The target is a GIY-YIG nuclease family protein from Eubacteriales.

Target sequence: MVRIRISENLILIKQEFTDKIIIDEDIENQPKGNRGIYGLFIIENDFKECAYIGKSEIISSRITNHLYKIIDGNHAVIKLNKAFLDKESKILCEFVEPVEYRFDNYYKDAQRLASRECYWIDKYQEINQCIEQVPEGRRPDKNWWNEQAKK

Starting binder sequence: VDDDDAADADQARLRYYLLMRSYRMMKRGYSSPERSERTRRRIREFAASPAVGYLSPRSRRRLRAVLADL

Co-folded model of the target and the binder:
Amino acid sequence: MVRIRISENLILIKQEFTDKIIIDEDIENQPKGNRGIYGLFIIENDFKECAYIGKSEIISSRITNHLYKIIDGNHAVIKLNKAFLDKESKILCEFVEPVEYRFDNYYKDAQRLASRECYWIDKYQEINQCIEQVPEGRRPDKNWWNEQAKK
Amino acid sequence: VDDDDAADADQARLRYYLLMRSYRMMKRGYSSPERSERTRRRIREFAASPAVGYLSPRSRRRLRAVLADL
Repeated sequence: MVRIRISENLILIKQEFTDKIIIDEDIENQPKGNRGIYGLFIIENDFKECAYIGKSEIISSRITNHLYKIIDGNHAVIKLNKAFLDKESKILCEFVEPVEYRFDNYYKDAQRLASRECYWIDKYQEINQCIEQVPEGRRPDKNWWNEQAKK
Repeated sequence: VDDDDAADADQARLRYYLLMRSYRMMKRGYSSPERSERTRRRIREFAASPAVGYLSPRSRRRLRAVLADL
């Protein structure tokens, strides 16, 4: 039940930083997490700016790790570290697009997920956002795909 | 006997960690007055809770020092 503990950790982070961190209900209400595309946005004076687009087999787990890095000031996207400390800014973790398992082939499902990530990165970069983004480095676990896609 | 006790300990330690980060933000001037009051309240509530029993002796000493500084 690894994902249950990760979901609890996300709730605790939200509770401690409720005035700084906003988590999309679609992320926090999914005990096993969502597969798909998520975004980290900076909210300031009602303006919403995309700072990061990512993909995950388990969005709630990935968001939790992002938030640990931001809270520690160690996130690769410097804007996020600064926004967390800025009294006028909040960070929004948003579920952007579900990308469900569709194929009986690990590589096709992984490729589809990566393709949607690229789409959303391109979309936000067209409006000069998400400029500092670096691609996520880790490939999905094939054993995890074997277990989850057959559900 | 205690998967629940292990989970409670992990939760208590995470709550402590998050509170110490909030405290440091407050002391460094990154917290609004409203957030600073909430941080002080939550530290006092945590320190009065059973969760403190899961902390190491070093963490409990740190918590006492923080309480004295609030």

Every structure and every change in binding here comes from a computer's assessment of predicted interfaces, not from measurement.

We begin with two mutations in the binder, Asp10Asn and Ser31Leu. Asp10, on the first helix, forms a salt bridge with the target's Arg5, while Ser31, in the following loop, grazes the target's Lys87. Together they are predicted to diminish binding. The model cannot place this design reliably. Losing the charge that pairs with Arg5 may hurt, but we cannot separate the two mutations.

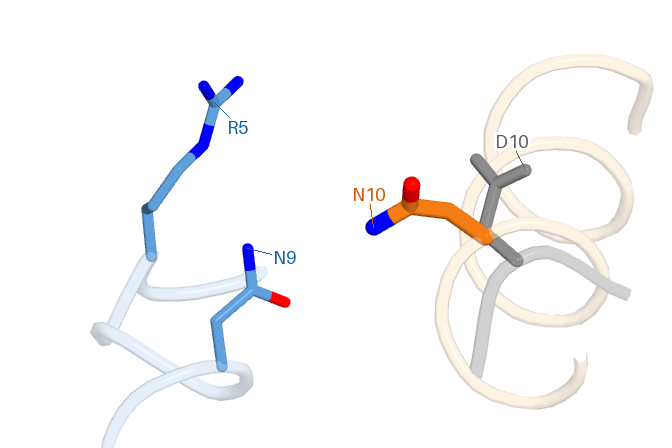
Asp10Asn near the target's Arg5 and Asn9, with the old side chain gray, the new one orange and target residues blue. Only one of the repeated predictions is pictured each time, with dashes for its possible hydrogen bonds; the text follows the consensus of the predictions, so the two can differ.

Back on the starting design, we try Tyr30His, at a loop residue that rests against the target's Leu85. This is predicted to stabilize the complex. Histidine keeps that contact, so a smaller, more polar ring apparently suffices, though the contacts don't explain the gain. This design becomes the parent, the best so far, on which we build.

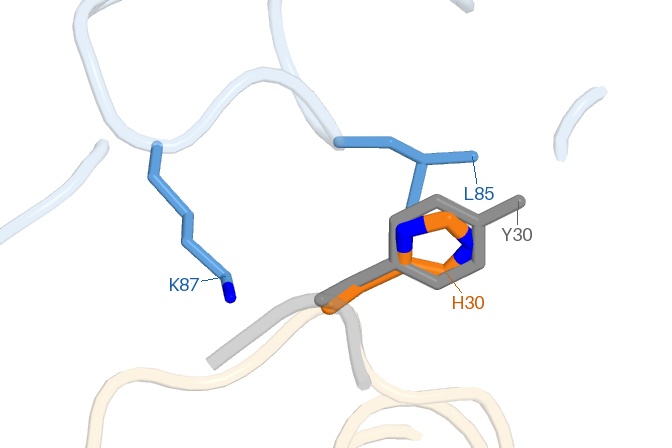
Tyr30His with the target's Leu85 and Lys87.

Next come Leu19Tyr and Arg21Asp, both on the first helix. Leu19 only brushes the target's Glu16, whereas Arg21 lies against the target's Ile71 and forms a salt bridge with its Asp72. The pair is predicted to diminish binding sharply, and no dependable pose emerges. An aspartate facing Asp72 could turn attraction into repulsion, although the tyrosine may share the blame.

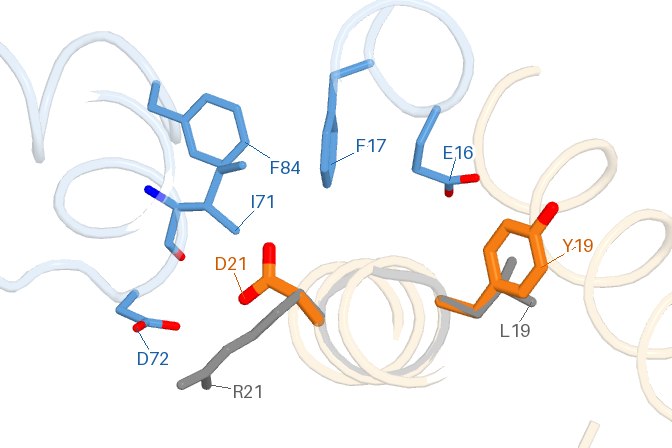
Arg21Asp and Leu19Tyr overlaid on the parent's pose, with target residues including Glu16, Ile71 and Asp72.

Now take Ser31Leu alone, replacing the serine at the fringe of the target's Lys87. It is predicted to destabilize the complex severely, and the binder's placement becomes uncertain. So faint a contact can't explain that. Perhaps the small, polar serine helps shape the loop leading into the second helix.

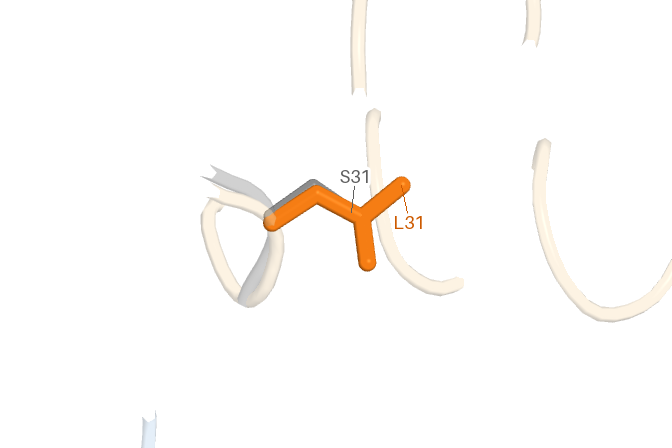
Ser31Leu overlaid on the parent's pose, with no target residue close enough to show.

Arg15Gln changes a first-helix residue that leans on the target's Leu12. The mutation is predicted to diminish binding greatly, leaving no trustworthy pose. Arginine's long hydrocarbon stem can cover a leucine while its charge stays in water, and the shorter, neutral glutamine may be a poor substitute.

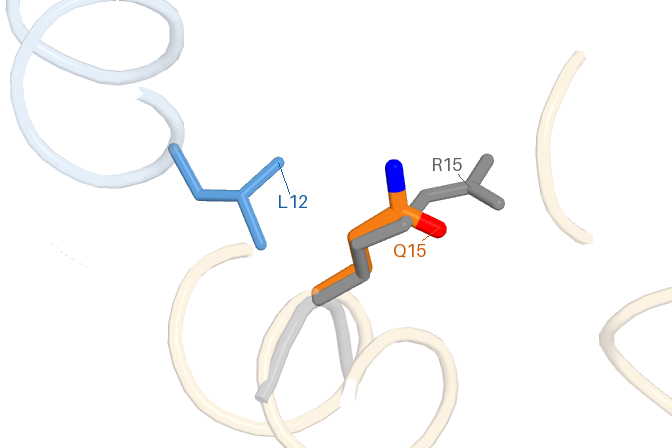
Arg15Gln beside the target's Leu12.

The next design combines Met25Ile and Arg35Phe. Met25 nestles against the target's Phe84 and Leu85. Arg35, on the second helix, hydrogen-bonds to the backbone of the target's Glu16, touches its Phe17 and forms a salt bridge with its Asp19. This design is predicted to destabilize the complex badly, and its docking is unresolved. Phenylalanine cannot make arginine's polar bonds, and branched isoleucine lacks methionine's flexible reach, so either could be responsible.

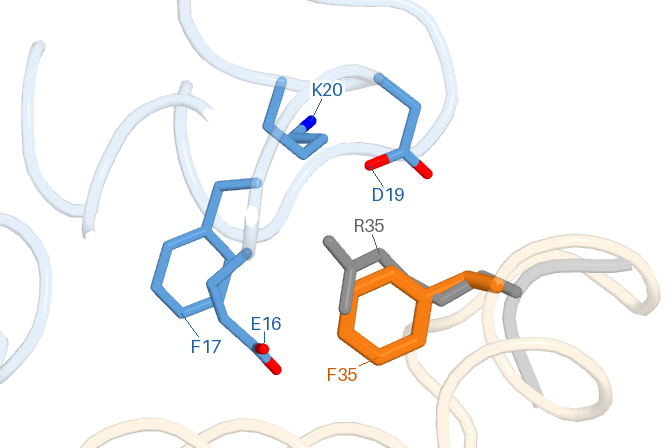
Arg35Phe with the target's Glu16, Phe17, Asp19 and Lys20.

What about Arg15Glu with Ser22Asp? Arg15 covers the target's Leu12, and Ser22, further along the same helix, hydrogen-bonds to the target's Glu16. The combination is predicted to diminish binding steeply, with no clear binding position. Both mutations bring negative charge toward an acidic stretch of the target, a plausible cause that we can't pin on either.

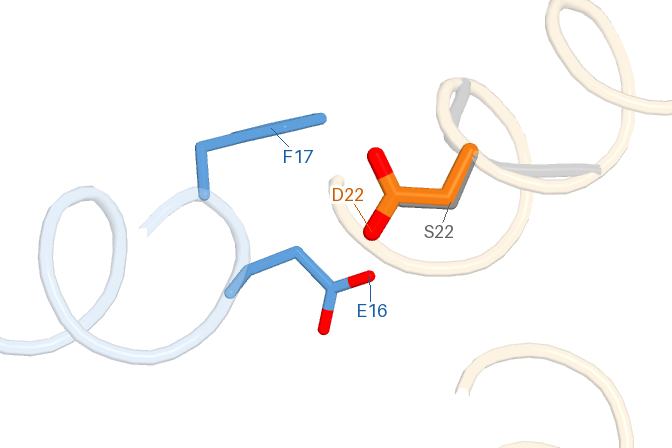
Ser22Asp overlaid on the parent's pose, with the target's Glu16 and Phe17.

Then we have Leu18Tyr and Arg21Tyr. Leu18 sits among the target's Leu12, Ile13 and Glu16, and Arg21 contacts its Ile71 and Asp72. The two tyrosines are predicted to destabilize the complex. The pose is again unreliable. The rings may crowd the interface, and tyrosine cannot replace the salt bridge to Asp72.

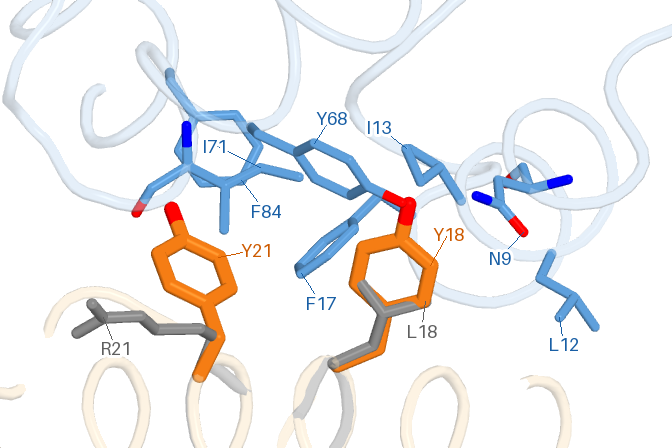
Arg21Tyr and Leu18Tyr overlaid on the parent's pose, with target residues including Leu12, Ile13, Tyr68 and Ile71.

Consider Tyr17Phe together with His30Asp. The binder's Tyr17, on the first helix, lies against the target's Tyr68 and hydrogen-bonds to its Asp72, while His30 meets its Leu85. This pairing is predicted to diminish binding heavily, and the model settles on no pose. Phenylalanine trims away the hydroxyl that reached Asp72, and aspartate puts a charge beside a greasy leucine. Either might be costly.

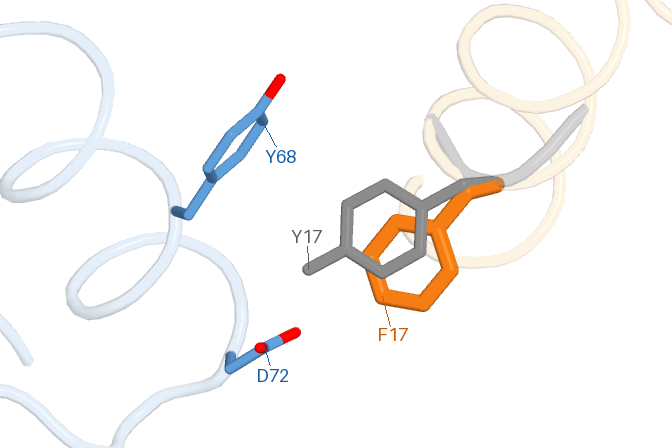
Tyr17Phe overlaid on the parent's pose, with the target's Tyr68 and Asp72.

Arg24Val alters a first-helix residue that just skims the target's Ile71 and Asp72. It is predicted to destabilize the complex. Valine makes no lasting contact with the target. Even a loosely placed positive charge may be useful near Asp72, and valine also suits a helix less well.

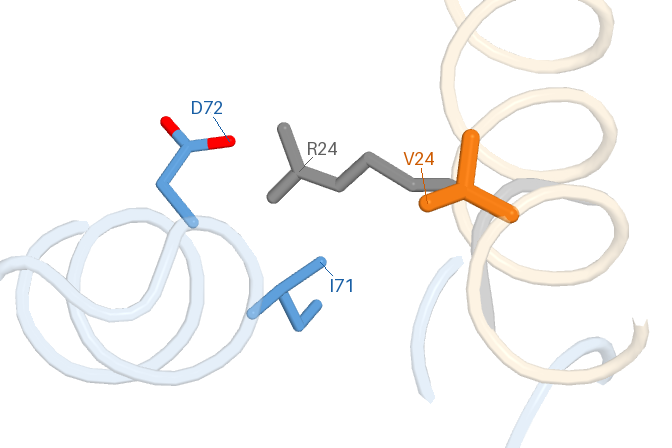
Arg24Val near the target's Ile71 and Asp72.

We turn to Arg15Phe and Arg42Lys. Arg15 rests on the target's Leu12. Arg42, on the second helix, hydrogen-bonds to the backbone of the target's Gln15 and Glu16 and forms a salt bridge with Glu16. The design is predicted to diminish binding markedly, and it cannot be docked with confidence. Lysine keeps the charge but lacks arginine's broad fan of hydrogen-bond donors. Still, replacing Arg15 was costly by itself earlier, so we cannot single out the lysine.

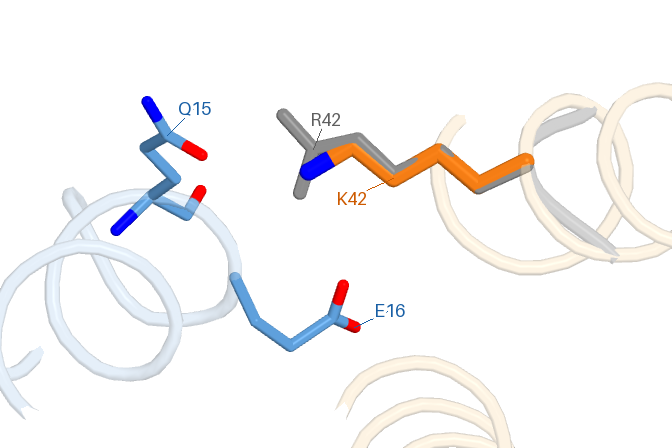
Arg42Lys overlaid on the parent's pose, with the target's Gln15 and Glu16.

Here is Leu18Tyr on its own, at the leucine tucked against the target's Leu12, Ile13 and Glu16. It is predicted to destabilize the complex substantially, with no convincing pose. This site probably fits a compact hydrophobic side chain better than a long ring with a hydroxyl. Why the penalty was milder alongside Arg21Tyr is unclear.

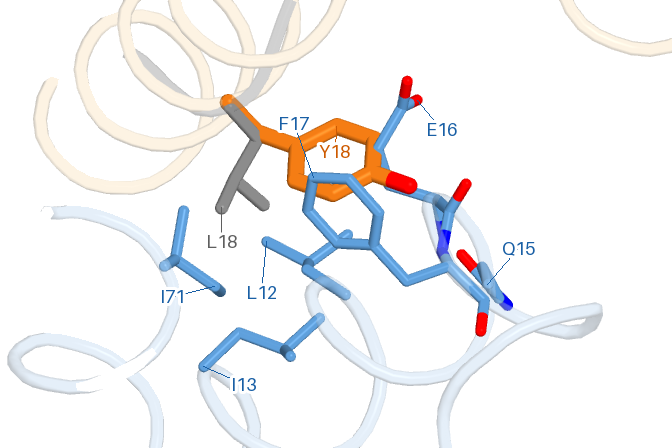
Leu18Tyr overlaid on the parent's pose, with target residues including Leu12, Ile13, Glu16 and Phe17.

Ser31His revisits the loop serine that lightly touches the target's Lys87. Histidine here is predicted to diminish binding strongly, and the binder's position is left in doubt. A polar replacement and a greasy one have now both fared poorly, suggesting that size or loop geometry matters.

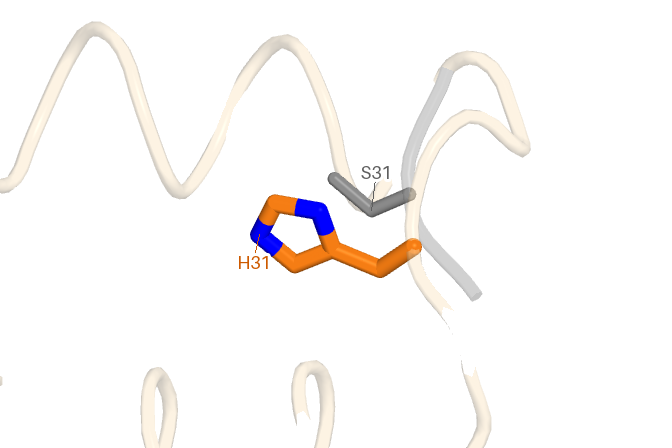
Ser31His, with no target residue near enough to draw.

With Tyr17Trp, we replace the ring that touches the target's Tyr68 and hydrogen-bonds to its Asp72. This mutation is predicted to boost binding greatly. Tryptophan gives up the hydrogen bond but spreads across the target's Tyr68, Ile71 and Asp72, and the binder's Arg24 gains a salt bridge to Asp72. The broader ring probably covers this patch more fully, with the new bridge helping. We adopt this design as the parent.

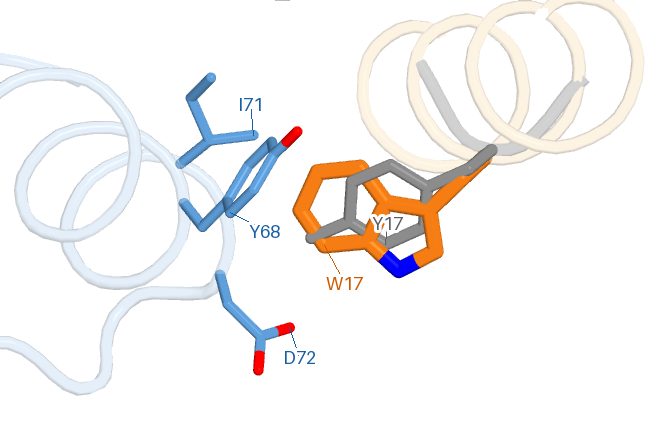
Tyr17Trp with the target's Tyr68, Ile71 and Asp72.

Ala6Arg and Ser59Asp fall on the binder's first and fourth helices, where neither original residue keeps contact with the target. Together they are predicted to stabilize the complex. The new side chains stay clear of the target too, so contacts offer no explanation. An effect on the binder's own fold is possible. Both mutations pass into the parent.

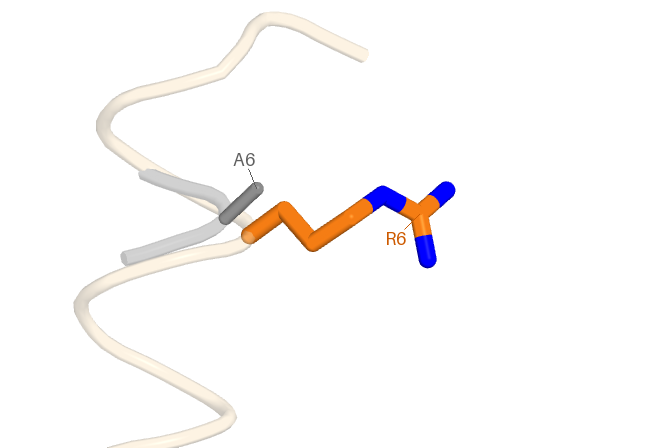
Ala6Arg, with no target residue close enough to show.

Gln11Lys swaps a first-helix residue lying against the target's Leu12. It is predicted to leave binding essentially unchanged. Lysine makes the same contact, which suggests that the side chain's stem matters more here than its tip. The parent keeps glutamine.

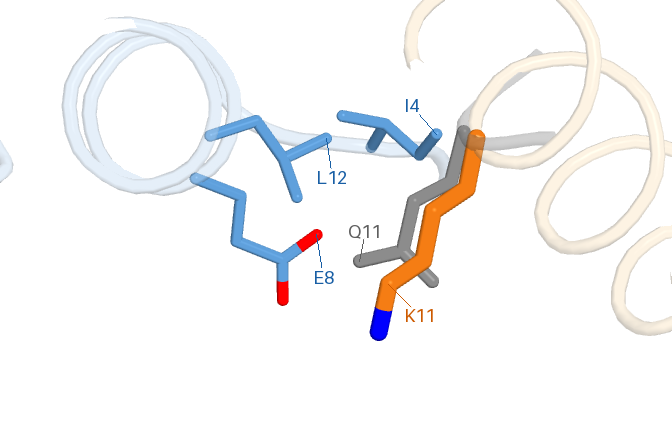
Gln11Lys with the target's Ile4, Glu8 and Leu12.

Arg58Asp reverses a charge on the fourth helix, at a residue with no persistent target contact. The complex is predicted to be about as stable as before. Aspartate doesn't engage the target either, which is probably why the swap matters so little. The parent stays as it is.

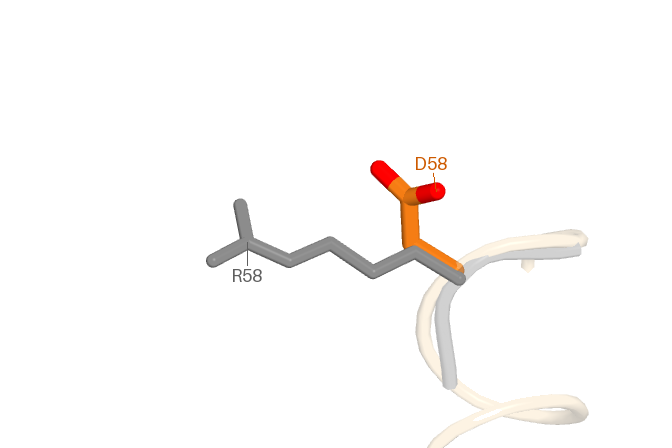
Arg58Asp, with no target residue within drawing range.

We apply Ser31Leu to the current parent, where the serine still grazes the target's Lys87. It is predicted to diminish binding. This time a pose holds, and leucine makes the same glancing contact. Elsewhere, though, the binder's Arg35 stops packing against the target's Phe17, and its Arg42 against the target's Glu16. That hints that the loop helps position the second helix.

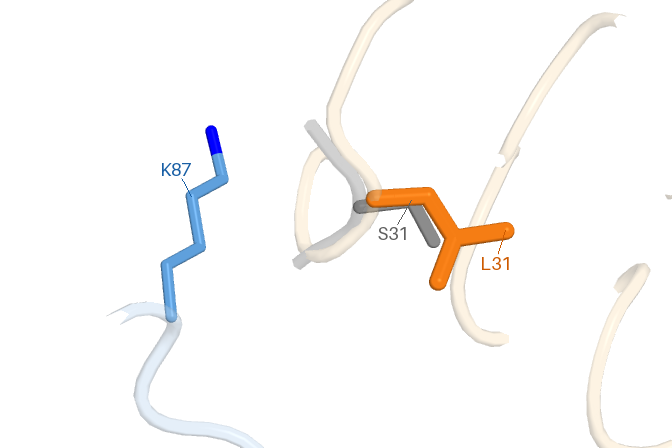
Ser31Leu near the target's Lys87.

The best design overall therefore carries Ala6Arg, Tyr17Trp, Tyr30His and Ser59Asp. It has a confidently modelled interface and is predicted to bind far better than the starting design.

Final binder sequence: VDDDDRADADQARLRYWLLMRSYRMMKRGHSSPERSERTRRRIREFAASPAVGYLSPRDRRRLRAVLADL

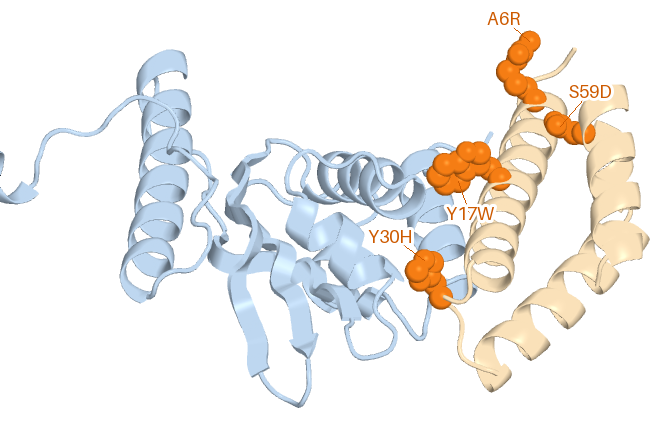
The final complex, with the target pale blue, the binder pale orange and the mutated side chains as orange spheres.

So what does this target want? The predictions favor a first helix that presents hydrophobic side chains, with a broad tryptophan at binder position 17 over the target's Tyr68 and Ile71, and a compact leucine at 18 against its Leu12, Ile13 and Phe17. They favor arginine at 15, covering the target's Leu12, while position 11 accepts glutamine or lysine. The binder's Leu14, which was never varied, also meets the target's Leu12 and Tyr68, and Met25 reaches its Phe84 and Leu85. In the loop, histidine is preferred at 30, against the target's Leu85, and a small serine at 31.

Around that core, the modelled interface relies on complementary charges and hydrogen bonds. The binder's Arg21 forms a salt bridge with the target's Asp72, and Arg24 now hydrogen-bonds to that residue's backbone. The binder's Ser22, Arg35, Arg38 and Arg42 engage the region around the target's Glu16 and Asp19, and its Asp10 pairs with the target's Arg5. Of these, only Arg24 was changed alone, so the case for the others is less direct.

The predictions argue against tyrosine at 18, bulk at 31 and giving up the arginines at 15 or 24. More tentatively, they also disfavor acidic side chains facing the target's Glu16 or Asp72.